# Changing a Minibinder Against 6-Carboxy-5,6,7,8-tetrahydropterin Synthase

The target is a bacterial 6-carboxy-5,6,7,8-tetrahydropterin synthase.

Target sequence: MFELMVETSFSAAHRLKVGNKKCENLHGHNWKVQLFLSANELNKAGIVLDFKEAKRRLKKVAEPLDHSYLNELPFFKKIGPTSENIAGYLYQKLKVLFAKNKKIKINKVTVWESEGSTASYFS

Starting minibinder sequence: GEFSAEDEALFDDPRLYFRRARRLVRAMRRRGMPDSLIEFLRAQLRRLRARTGDRFSAEERRAARKIFRMSRILLAQ

Predicted complex (target, then binder):
Amino acid sequence: MFELMVETSFSAAHRLKVGNKKCENLHGHNWKVQLFLSANELNKAGIVLDFKEAKRRLKKVAEPLDHSYLNELPFFKKIGPTSENIAGYLYQKLKVLFAKNKKIKINKVTVWESEGSTASYFS
Amino acid sequence: GEFSAEDEALFDDPRLYFRRARRLVRAMRRRGMPDSLIEFLRAQLRRLRARTGDRFSAEERRAARKIFRMSRILLAQ
Repeated sequence: MFELMVETSFSAAHRLKVGNKKCENLHGHNWKVQLFLSANELNKAGIVLDFKEAKRRLKKVAEPLDHSYLNELPFFKKIGPTSENIAGYLYQKLKVLFAKNKKIKINKVTVWESEGSTASYFS
Repeated sequence: GEFSAEDEALFDDPRLYFRRARRLVRAMRRRGMPDSLIEFLRAQLRRLRARTGDRFSAEERRAARKIFRMSRILLAQ
């Protein structure tokens, strides 16, 4: 069993609290995103997947979140854009991009809201 | 988010862009937006400026457009 990790980041604003009329609810973060992949087999080149390709796919699913107000995005209109829900969103998008890689499993997606604070989505 | 022709011209000229972005940030401050959000936006603009020459690259232009759109949406709150 082999595991790979690739990471990227995005910067976004979000609003999480209800009831307070002031700007206390509006925050900006630089989220770090980690993708964990696993496989039982290596290809003929002795790798699971090229790190550049894995990172390209991760950047692709993160790009719509970068430099955005997350609450306006359709996915987050009813479920608040928490780090937990961001991890779930990214996992679902990555699942589509990896659908034809039958021998590769997405273990989890981890988002870092700040140093020392993470949320992960497993399936 | 569609941009006017006037706004689109900003994304072809970094000097015009950063001058207008500073005005947007000042307007957000006058509206009482949180200091932490203001600094978050200023940090993004600072990072973009640091890597931008006389013209935006394709990647930089995309970032500039997205930051401007996000700032406009936040200001409209």

Every structure and every outcome described here is a computed prediction, not a laboratory measurement.

## Helix 4 beside His67 and Tyr69

The first design makes two changes on the binder's helix 4, A63H/I67Q. In the starting binder, Ala63 only grazes the target's His67, while Ile67 rests against that same histidine. If A63H/I67Q is applied, binding is predicted to stay about flat, so the starting binder remains the working design. His63 now hydrogen-bonds to the target's His67 and lies against it, and Gln67 keeps its contact there. The added hydrogen bond brings no clear predicted gain, and the contacts don't say why.

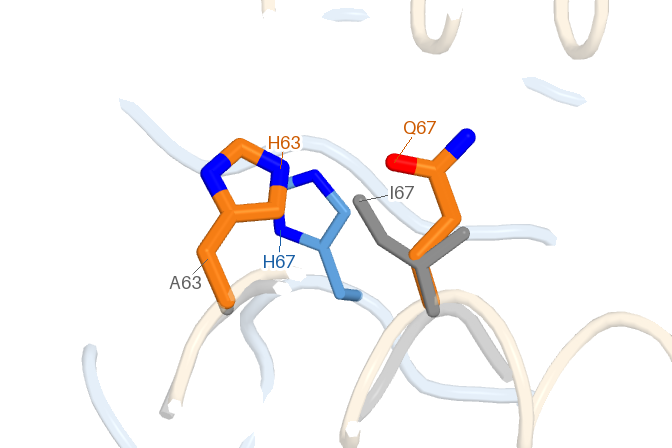
A63H and I67Q beside the target's His67, with old side chains in gray, new ones in orange and target residues in blue. In every panel, a dashed line is a polar contact in that particular model; the discussion ignores those that don't recur across predictions.

The next design, I73Q/L74I, moves toward the end of helix 4. Ile73 touches the target's Tyr69 and Glu72; Leu74 touches its Ala13 and Tyr69. For I73Q/L74I, the model expects binding to rise, and this becomes the working design. Gln73 keeps both of the old contacts, while Ile74 keeps Tyr69 but gives up Ala13. A likely reason is that a polar glutamine suits the neighborhood of charged Glu72 better than a greasy isoleucine does. The pair was made together, though, so the predicted gain belongs to both changes.

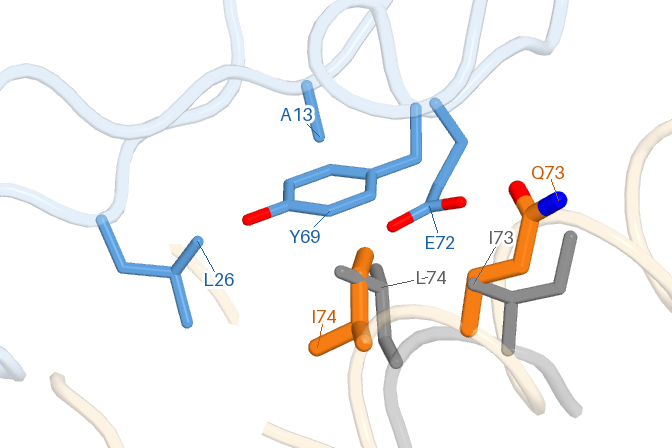
I73Q and L74I near the target's Ala13, Leu26, Tyr69 and Glu72.

## Helix 3 across from Ser11, Ala12 and His29

R31K/Q44E pairs a change on helix 2 with one on helix 3. Arg31 has no lasting contact with the target, whereas Gln44 hydrogen-bonds to the target's His67. Here's what R31K/Q44E does to this binder: it leaves predicted affinity about the same, and the working design stands. Lys31 also finds no lasting contact. Glu44 hydrogen-bonds to the target's Ser11 and His67 and lies against the histidine. Elsewhere, the binder's Met70 gains contact with Ala12, but its Arg47 loses a hydrogen bond to Ser11. These gains and the loss may roughly cancel.

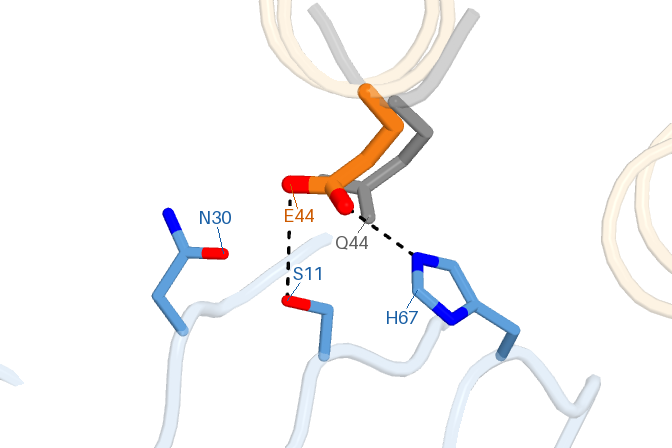
Q44E near the target's Ser11, Asn30 and His67.

F40L/M70I changes two nonpolar side chains on different helices. Phe40, on helix 3, covers the target's Ser11, Ala12, Gly28 and His29. Met70, on helix 4, covers His67, Ser68 and Tyr69. The F40L/M70I variant is compared with the working design, and its predicted binding is judged far worse, so it is set aside. The model gives no dependable placement for this variant, so its new contacts can't be read. One plausible cost is the loss of phenylalanine's aromatic ring, which leucine can't replace.

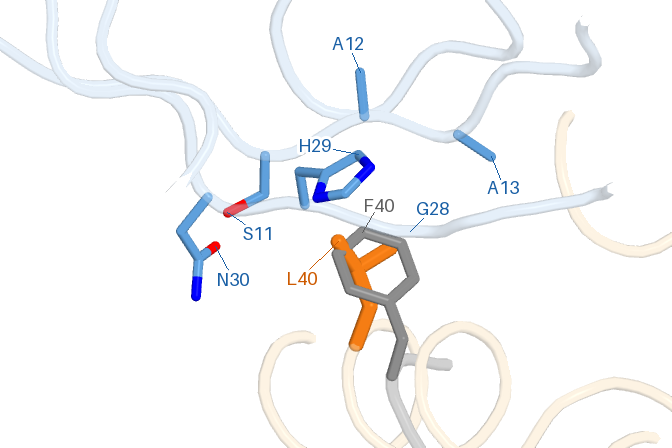
F40L near the target's Ser11, Ala12, Ala13, Gly28, His29 and Asn30.

F40A/I67L returns to Phe40 and pairs it with Ile67, which rests against the target's His67. The predicted effect of F40A/I67L on binding is strongly negative, and the working design is kept. Again the modelled placement is too uncertain to give reliable contacts. Alanine is much smaller than phenylalanine, so it probably leaves much of the old contact area uncovered. Leucine is close to isoleucine in size and character, but this pair can't show how much it contributes.

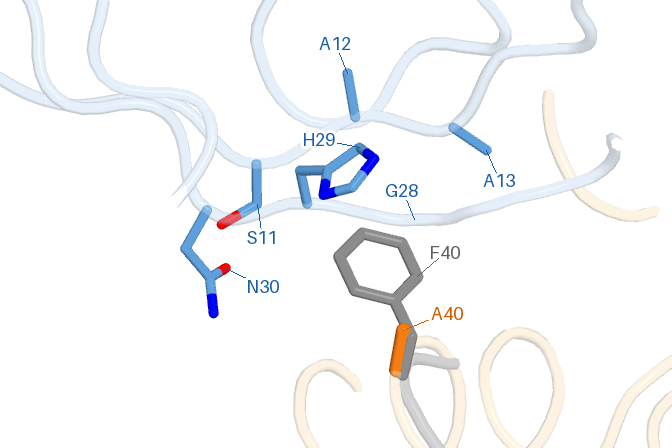
F40A, laid onto the earlier design's pose, near the target's Ser11, Ala12, Ala13, Gly28, His29 and Asn30.

## The C-terminal loop and the helices beside it

K66T/Q77E changes helix 4 and the loop at the binder's C-terminus. The side chain of Lys66 hydrogen-bonds to the backbone of the target's Glu63 and Asp66 and also touches His67. Gln77 hydrogen-bonds to the target's Arg15 and Tyr69 and lies against the tyrosine. If K66T/Q77E is applied, binding is predicted to go down by a large margin, and the working design stays as it was. Thr66 keeps only the His67 contact. Glu77 forms a salt bridge with Arg15 and keeps its contacts with Tyr69, but it also sits near the target's Glu72. Arg47 loses its hydrogen bond to Ser11. Repulsion between the two negative charges is a plausible part of the cost.

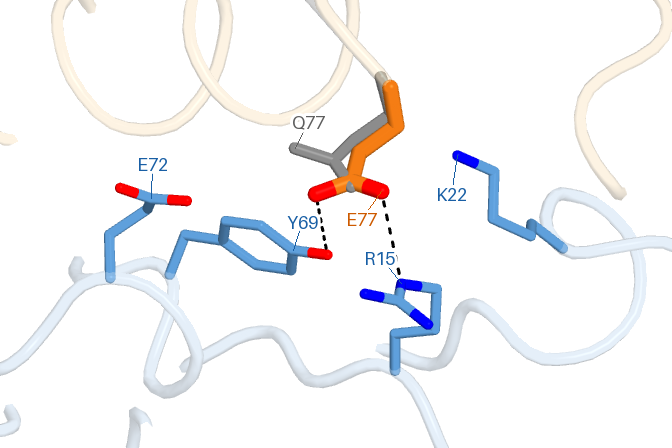
Q77E near the target's Arg15, Lys22, Tyr69 and Glu72.

L37A/F40R puts two changes on helix 3. Leu37 touches the target's Leu26, and Phe40 has the broad contact described above. For L37A/F40R, the model expects binding to fall far below that of the working design, which is therefore retained. No trustworthy placement emerges, so the new contacts remain unknown. A likely problem is that arginine brings a positive charge to a place where an uncharged aromatic ring had been making close contact.

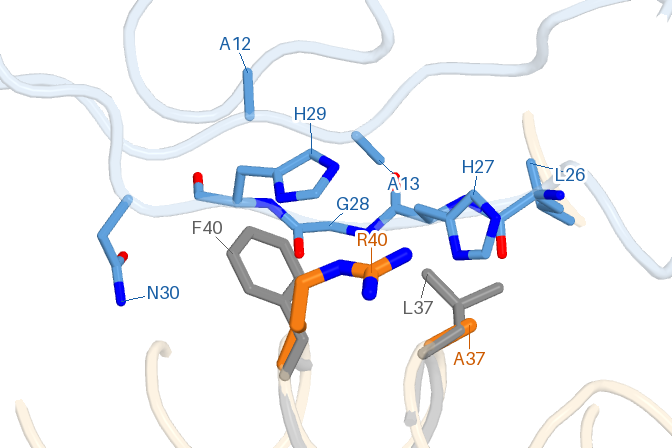
L37A and F40R, laid onto the earlier design's pose, near the target's Ala12, Ala13, Leu26, His27, Gly28, His29 and Asn30.

R47K/I74E changes one residue on each of the two main helices. Arg47, on helix 3, hydrogen-bonds to the target's Ser11; Ile74, on helix 4, rests against Tyr69. Here's what R47K/I74E does to this binder: it lowers predicted affinity by a large margin, so neither change is carried forward. The model can't place this variant with confidence. Lysine preserves the positive charge at position 47, while glutamate turns a nonpolar contact into a charged one. That second swap is the more obvious suspect, though the pair doesn't prove it.

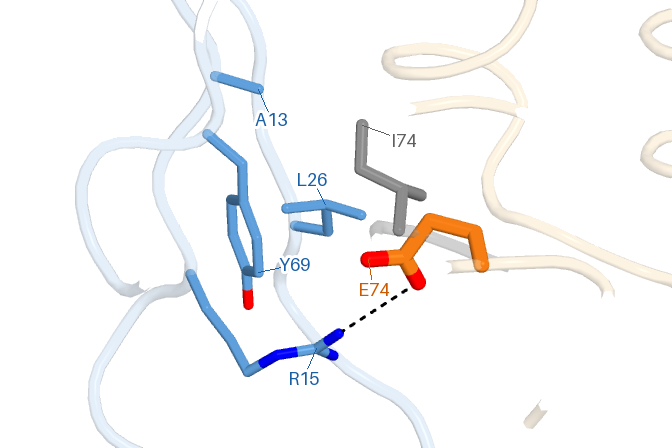
I74E near the target's Ala13, Arg15, Leu26 and Tyr69.

## The loop before helix 3 and the middle of helix 4

M33F/A63V enlarges two nonpolar side chains. Met33, in the loop before helix 3, only brushes the target's Leu26. Ala63, on helix 4, makes similarly light contact with His67. The M33F/A63V variant is compared with the working design, and its predicted binding is judged better, so it becomes the new working design. Phe33 now lies against the target's Cys23 and Leu26, and Val63 makes firmer contact with His67. Arg47 loses its hydrogen bond to Ser11. The larger nonpolar side chains probably help by covering more of the target, but their separate shares are unknown.

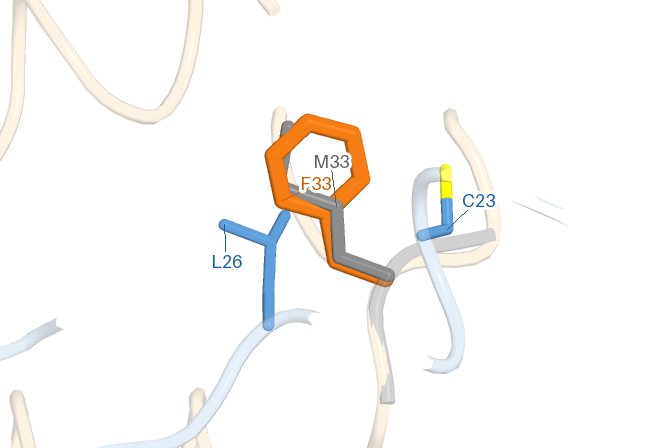
M33F near the target's Cys23 and Leu26.

I67L/M70Y changes two neighbors on helix 4. Ile67 touches the target's His67; Met70 touches His67, Ser68 and Tyr69. The predicted effect of I67L/M70Y on binding is negative, and the working design is unchanged. Leu67 keeps its histidine contact. Tyr70 keeps all three of methionine's contacts and adds Ala13. The listed contacts therefore don't explain the predicted loss, a reminder that touching more residues doesn't guarantee a better design.

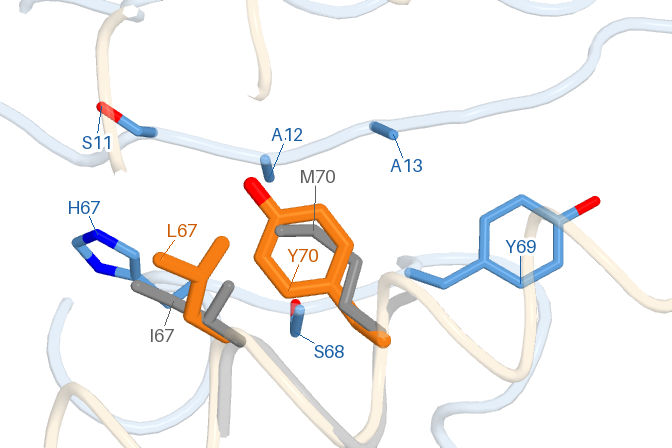
I67L and M70Y near the target's Ser11, Ala12, Ala13, His67, Ser68 and Tyr69.

Q44E/K66G joins helix 3 to helix 4. In the current working design, Gln44 makes only light contact with the target's Ser11, Asn30 and His67. Lys66 still hydrogen-bonds through its side chain to the backbone of Glu63 and Asp66, and touches His67. If Q44E/K66G is applied, binding is predicted to stay about flat, so the working design is kept. Glu44 hydrogen-bonds to Ser11, Asn30 and His67, and lies against the histidine. Gly66, which has no side chain to reach out with, barely meets His67. Elsewhere, the binder's Arg62 forms a salt bridge with the target's Asp66, its Met70 reaches Ala13, and its Glu59 comes near the like-charged Asp66. The new polar contacts may offset what lysine gave.

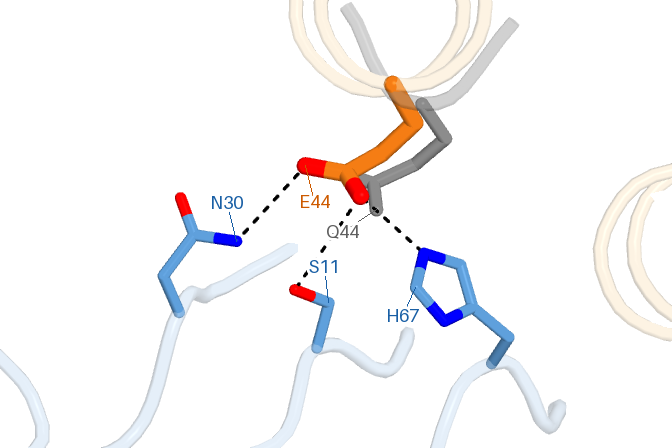
Q44E near the target's Ser11, Asn30 and His67.

L37Y/M70S enlarges one side chain and shrinks another. Leu37 touches the target's Leu26, and Met70 covers His67, Ser68 and Tyr69. For L37Y/M70S, the model expects binding to hold at about the same level, and the working design remains in place. Tyr37 touches both Ala13 and Leu26. The side chain of Ser70 hydrogen-bonds to the backbone of His67 and keeps contact with Ser68 and Tyr69. Gln44 gains His67 and Ile74 gains Leu26, while Gln73 loses Tyr69. The larger tyrosine may make up for the smaller serine.

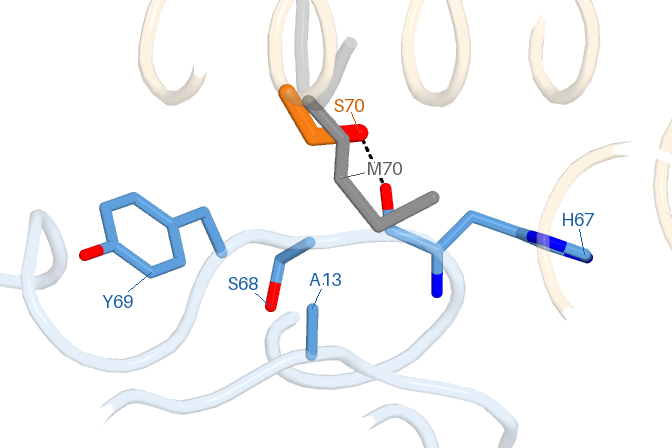
M70S near the target's Ala13, His67, Ser68 and Tyr69.

V63N/Q73F swaps polarity at two points on helix 4. Val63 touches the target's His67, and Gln73 touches Tyr69 and Glu72. Here's what V63N/Q73F does to this binder: it lowers predicted affinity by a large margin, so the working design is retained. Yet Asn63 still touches His67, and Phe73 still touches both Tyr69 and Glu72. Since the same residues meet, the kind of side chain may matter more here: phenylalanine places a nonpolar ring beside a charged glutamate.

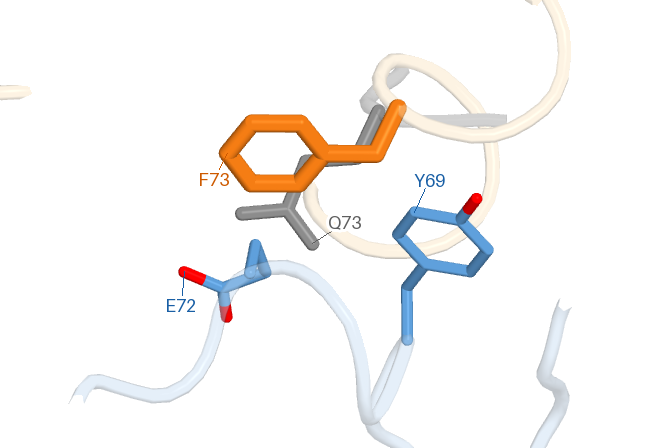
Q73F near the target's Tyr69 and Glu72.

## The flanking loops and the helices between them

F33W/F40M changes both of the binder's aromatic contacts near the start of helix 3. Phe33 touches the target's Cys23 and Leu26; Phe40 covers Ser11, Ala12, Gly28 and His29. The F33W/F40M variant is compared with the working design, and its predicted binding is judged worse, so it is not carried forward. Trp33 keeps Leu26 but loses Cys23. Met40 gains Ala13 but loses His29. Ser36 gains a hydrogen bond to the backbone of Gly28, Gln44 gains contact with Ser11 and His67, and Ile74 loses Tyr69. Losing the aromatic ring at position 40 is a plausible part of the cost.

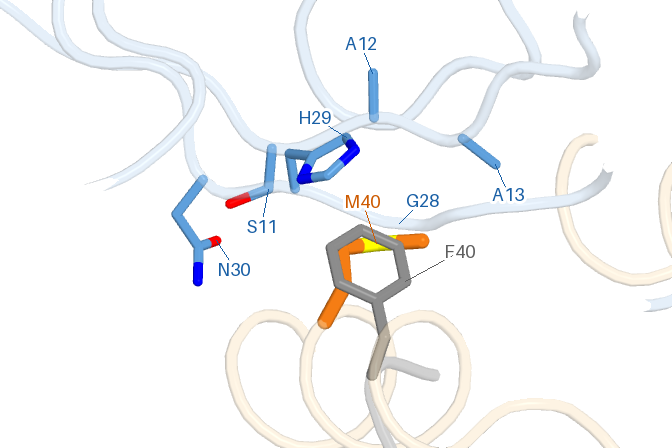
F40M near the target's Ser11, Ala12, Ala13, Gly28, His29 and Asn30.

R62F/Q77V replaces two polar side chains with nonpolar ones. Arg62, on helix 4, forms a salt bridge with the target's Glu63. Gln77, in the C-terminal loop, hydrogen-bonds to Arg15 and Tyr69 and touches the tyrosine. The predicted effect of R62F/Q77V on binding is roughly neutral, and the working design stands. Phe62 barely meets Glu63. Val77 touches Lys22, Leu26 and Tyr69, and Pro34 gains contact with Glu24. The added nonpolar contact may balance the lost polar links.

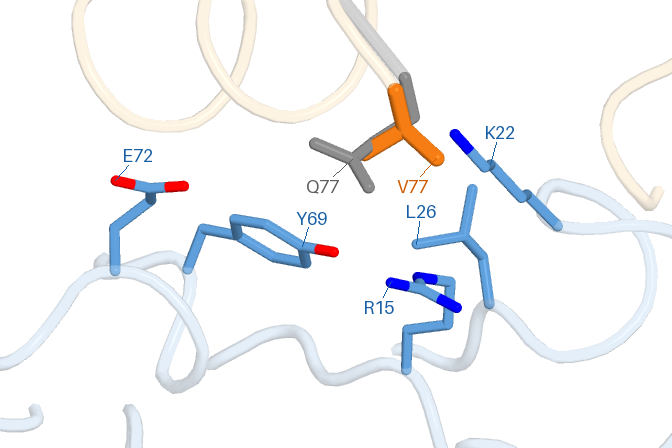
Q77V near the target's Arg15, Lys22, Leu26, Tyr69 and Glu72.

R47P/I74E again pairs helix 3 with helix 4. Arg47 now makes only faint contact with the target's Ser11 and Asn30, and Ile74 rests against Tyr69. If R47P/I74E is applied, binding is predicted to go down by a large margin, and the working design is kept. Pro47 has no lasting contact, Glu74 still touches Tyr69, and Gln44 gains His67. Proline tends to disturb a helix when placed inside one, which may contribute, but glutamate at position 74 can't be ruled out.

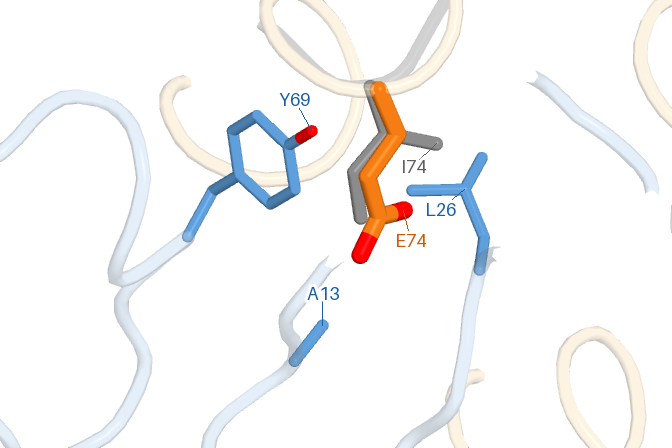
I74E near the target's Ala13, Leu26 and Tyr69.

L37I/M70L makes two modest nonpolar swaps. Leu37 touches the target's Leu26, while Met70 covers His67, Ser68 and Tyr69. For L37I/M70L, the model expects binding to fall, so the working design does not change. Ile37 touches Leu26 and His27, but Leu70 loses Ser68. Pro34 gains Glu24 and Gln44 gains His67. Against that, Val63 loses His67, Lys66 loses its hydrogen bond to the backbone of Asp66, and Gln73 loses Glu72. The losses along helix 4 may outweigh the gains.

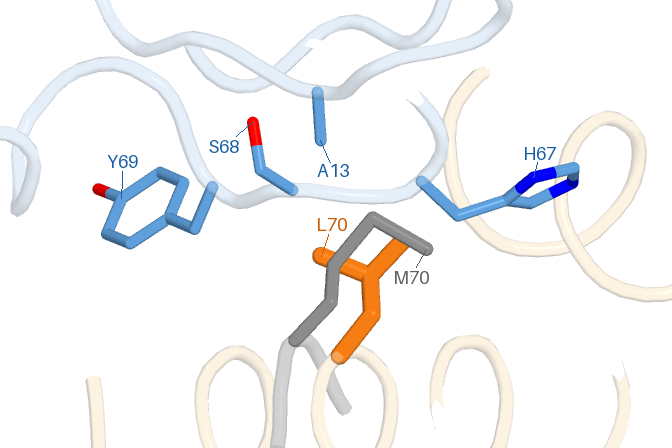
M70L near the target's Ala13, His67, Ser68 and Tyr69.

I67V/Q73N shortens two side chains on helix 4. Ile67 touches the target's His67, and Gln73 touches Tyr69 and Glu72. The I67V/Q73N variant is compared with the working design, and its predicted binding is judged far worse, so it is set aside. Val67 keeps His67. Asn73 keeps both of its contacts and adds a hydrogen bond to Glu72. Gln44 gains His67 and Met70 gains Ala12, while Val63 loses His67. That single lost contact hardly accounts for so large a predicted drop, and the reason remains unclear.

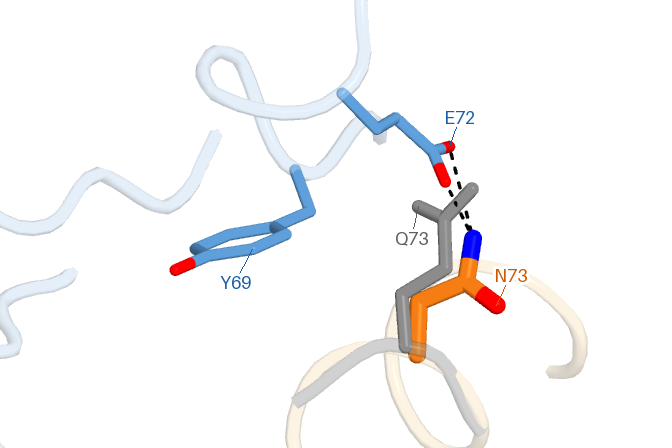
Q73N near the target's Tyr69 and Glu72.

The best design overall is the working design that carries M33F, A63V, I73Q and L74I. It is predicted to bind far better than the starting minibinder.

Final minibinder sequence: GEFSAEDEALFDDPRLYFRRARRLVRAMRRRGFPDSLIEFLRAQLRRLRARTGDRFSAEERRVARKIFRMSRQILAQ

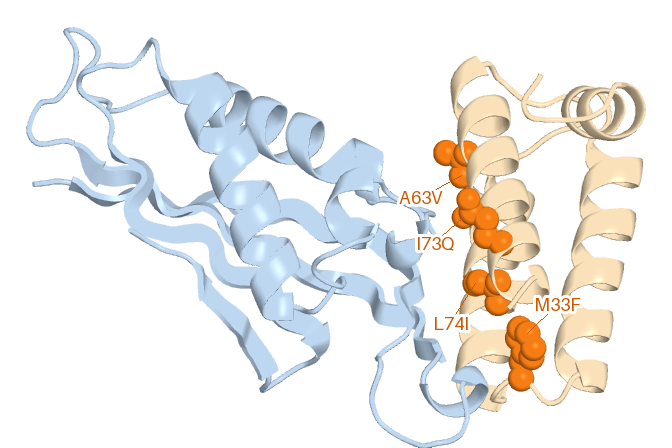
The whole final complex, with the target in pale blue, the binder in pale orange and the side chains that differ from the start as orange spheres.

## What this target wants from a binder

The predictions favor a mostly nonpolar surface on helices 3 and 4, with polar side chains at chosen points. Because every design combines two changes, these lessons describe tendencies rather than isolated effects.

Position 40 gives the most consistent signal. Phenylalanine covers the target's Ser11, Ala12, Gly28 and His29, and every design that replaces it, whether with leucine, alanine, arginine or methionine, is predicted to bind less well. An aromatic side chain looks like the safest choice. Nearby, phenylalanine at 33 suits Cys23 and Leu26. Position 37 favors a nonpolar or aromatic side chain against Leu26: leucine serves well, and tyrosine is tolerated in its one pairing.

On helix 4, valine at 63 and isoleucine at 67 are the favored partners for the target's His67. Methionine at 70 covers His67, Ser68 and Tyr69; serine is tolerated in one pairing, but the designs with isoleucine, tyrosine or leucine there all fall. Glutamine is the favored choice at 73, beside Tyr69 and Glu72, since the designs carrying phenylalanine or asparagine do much worse. At 74, isoleucine suits Tyr69, and glutamate is best avoided: both designs that carry it drop sharply, though each also changes Arg47.

Other positions appear more forgiving. Glutamine and glutamate both seem acceptable at 44. Lysine at 66 makes useful-looking hydrogen bonds, yet one design without them holds level. At 77, glutamine or valine appears workable, while glutamate risks repulsion from the target's Glu72.

Finally, contacts alone are an incomplete guide. Several designs keep or add them and still fall, so the predictions favor matching size, polarity and charge to each neighbor over simply touching more of the target.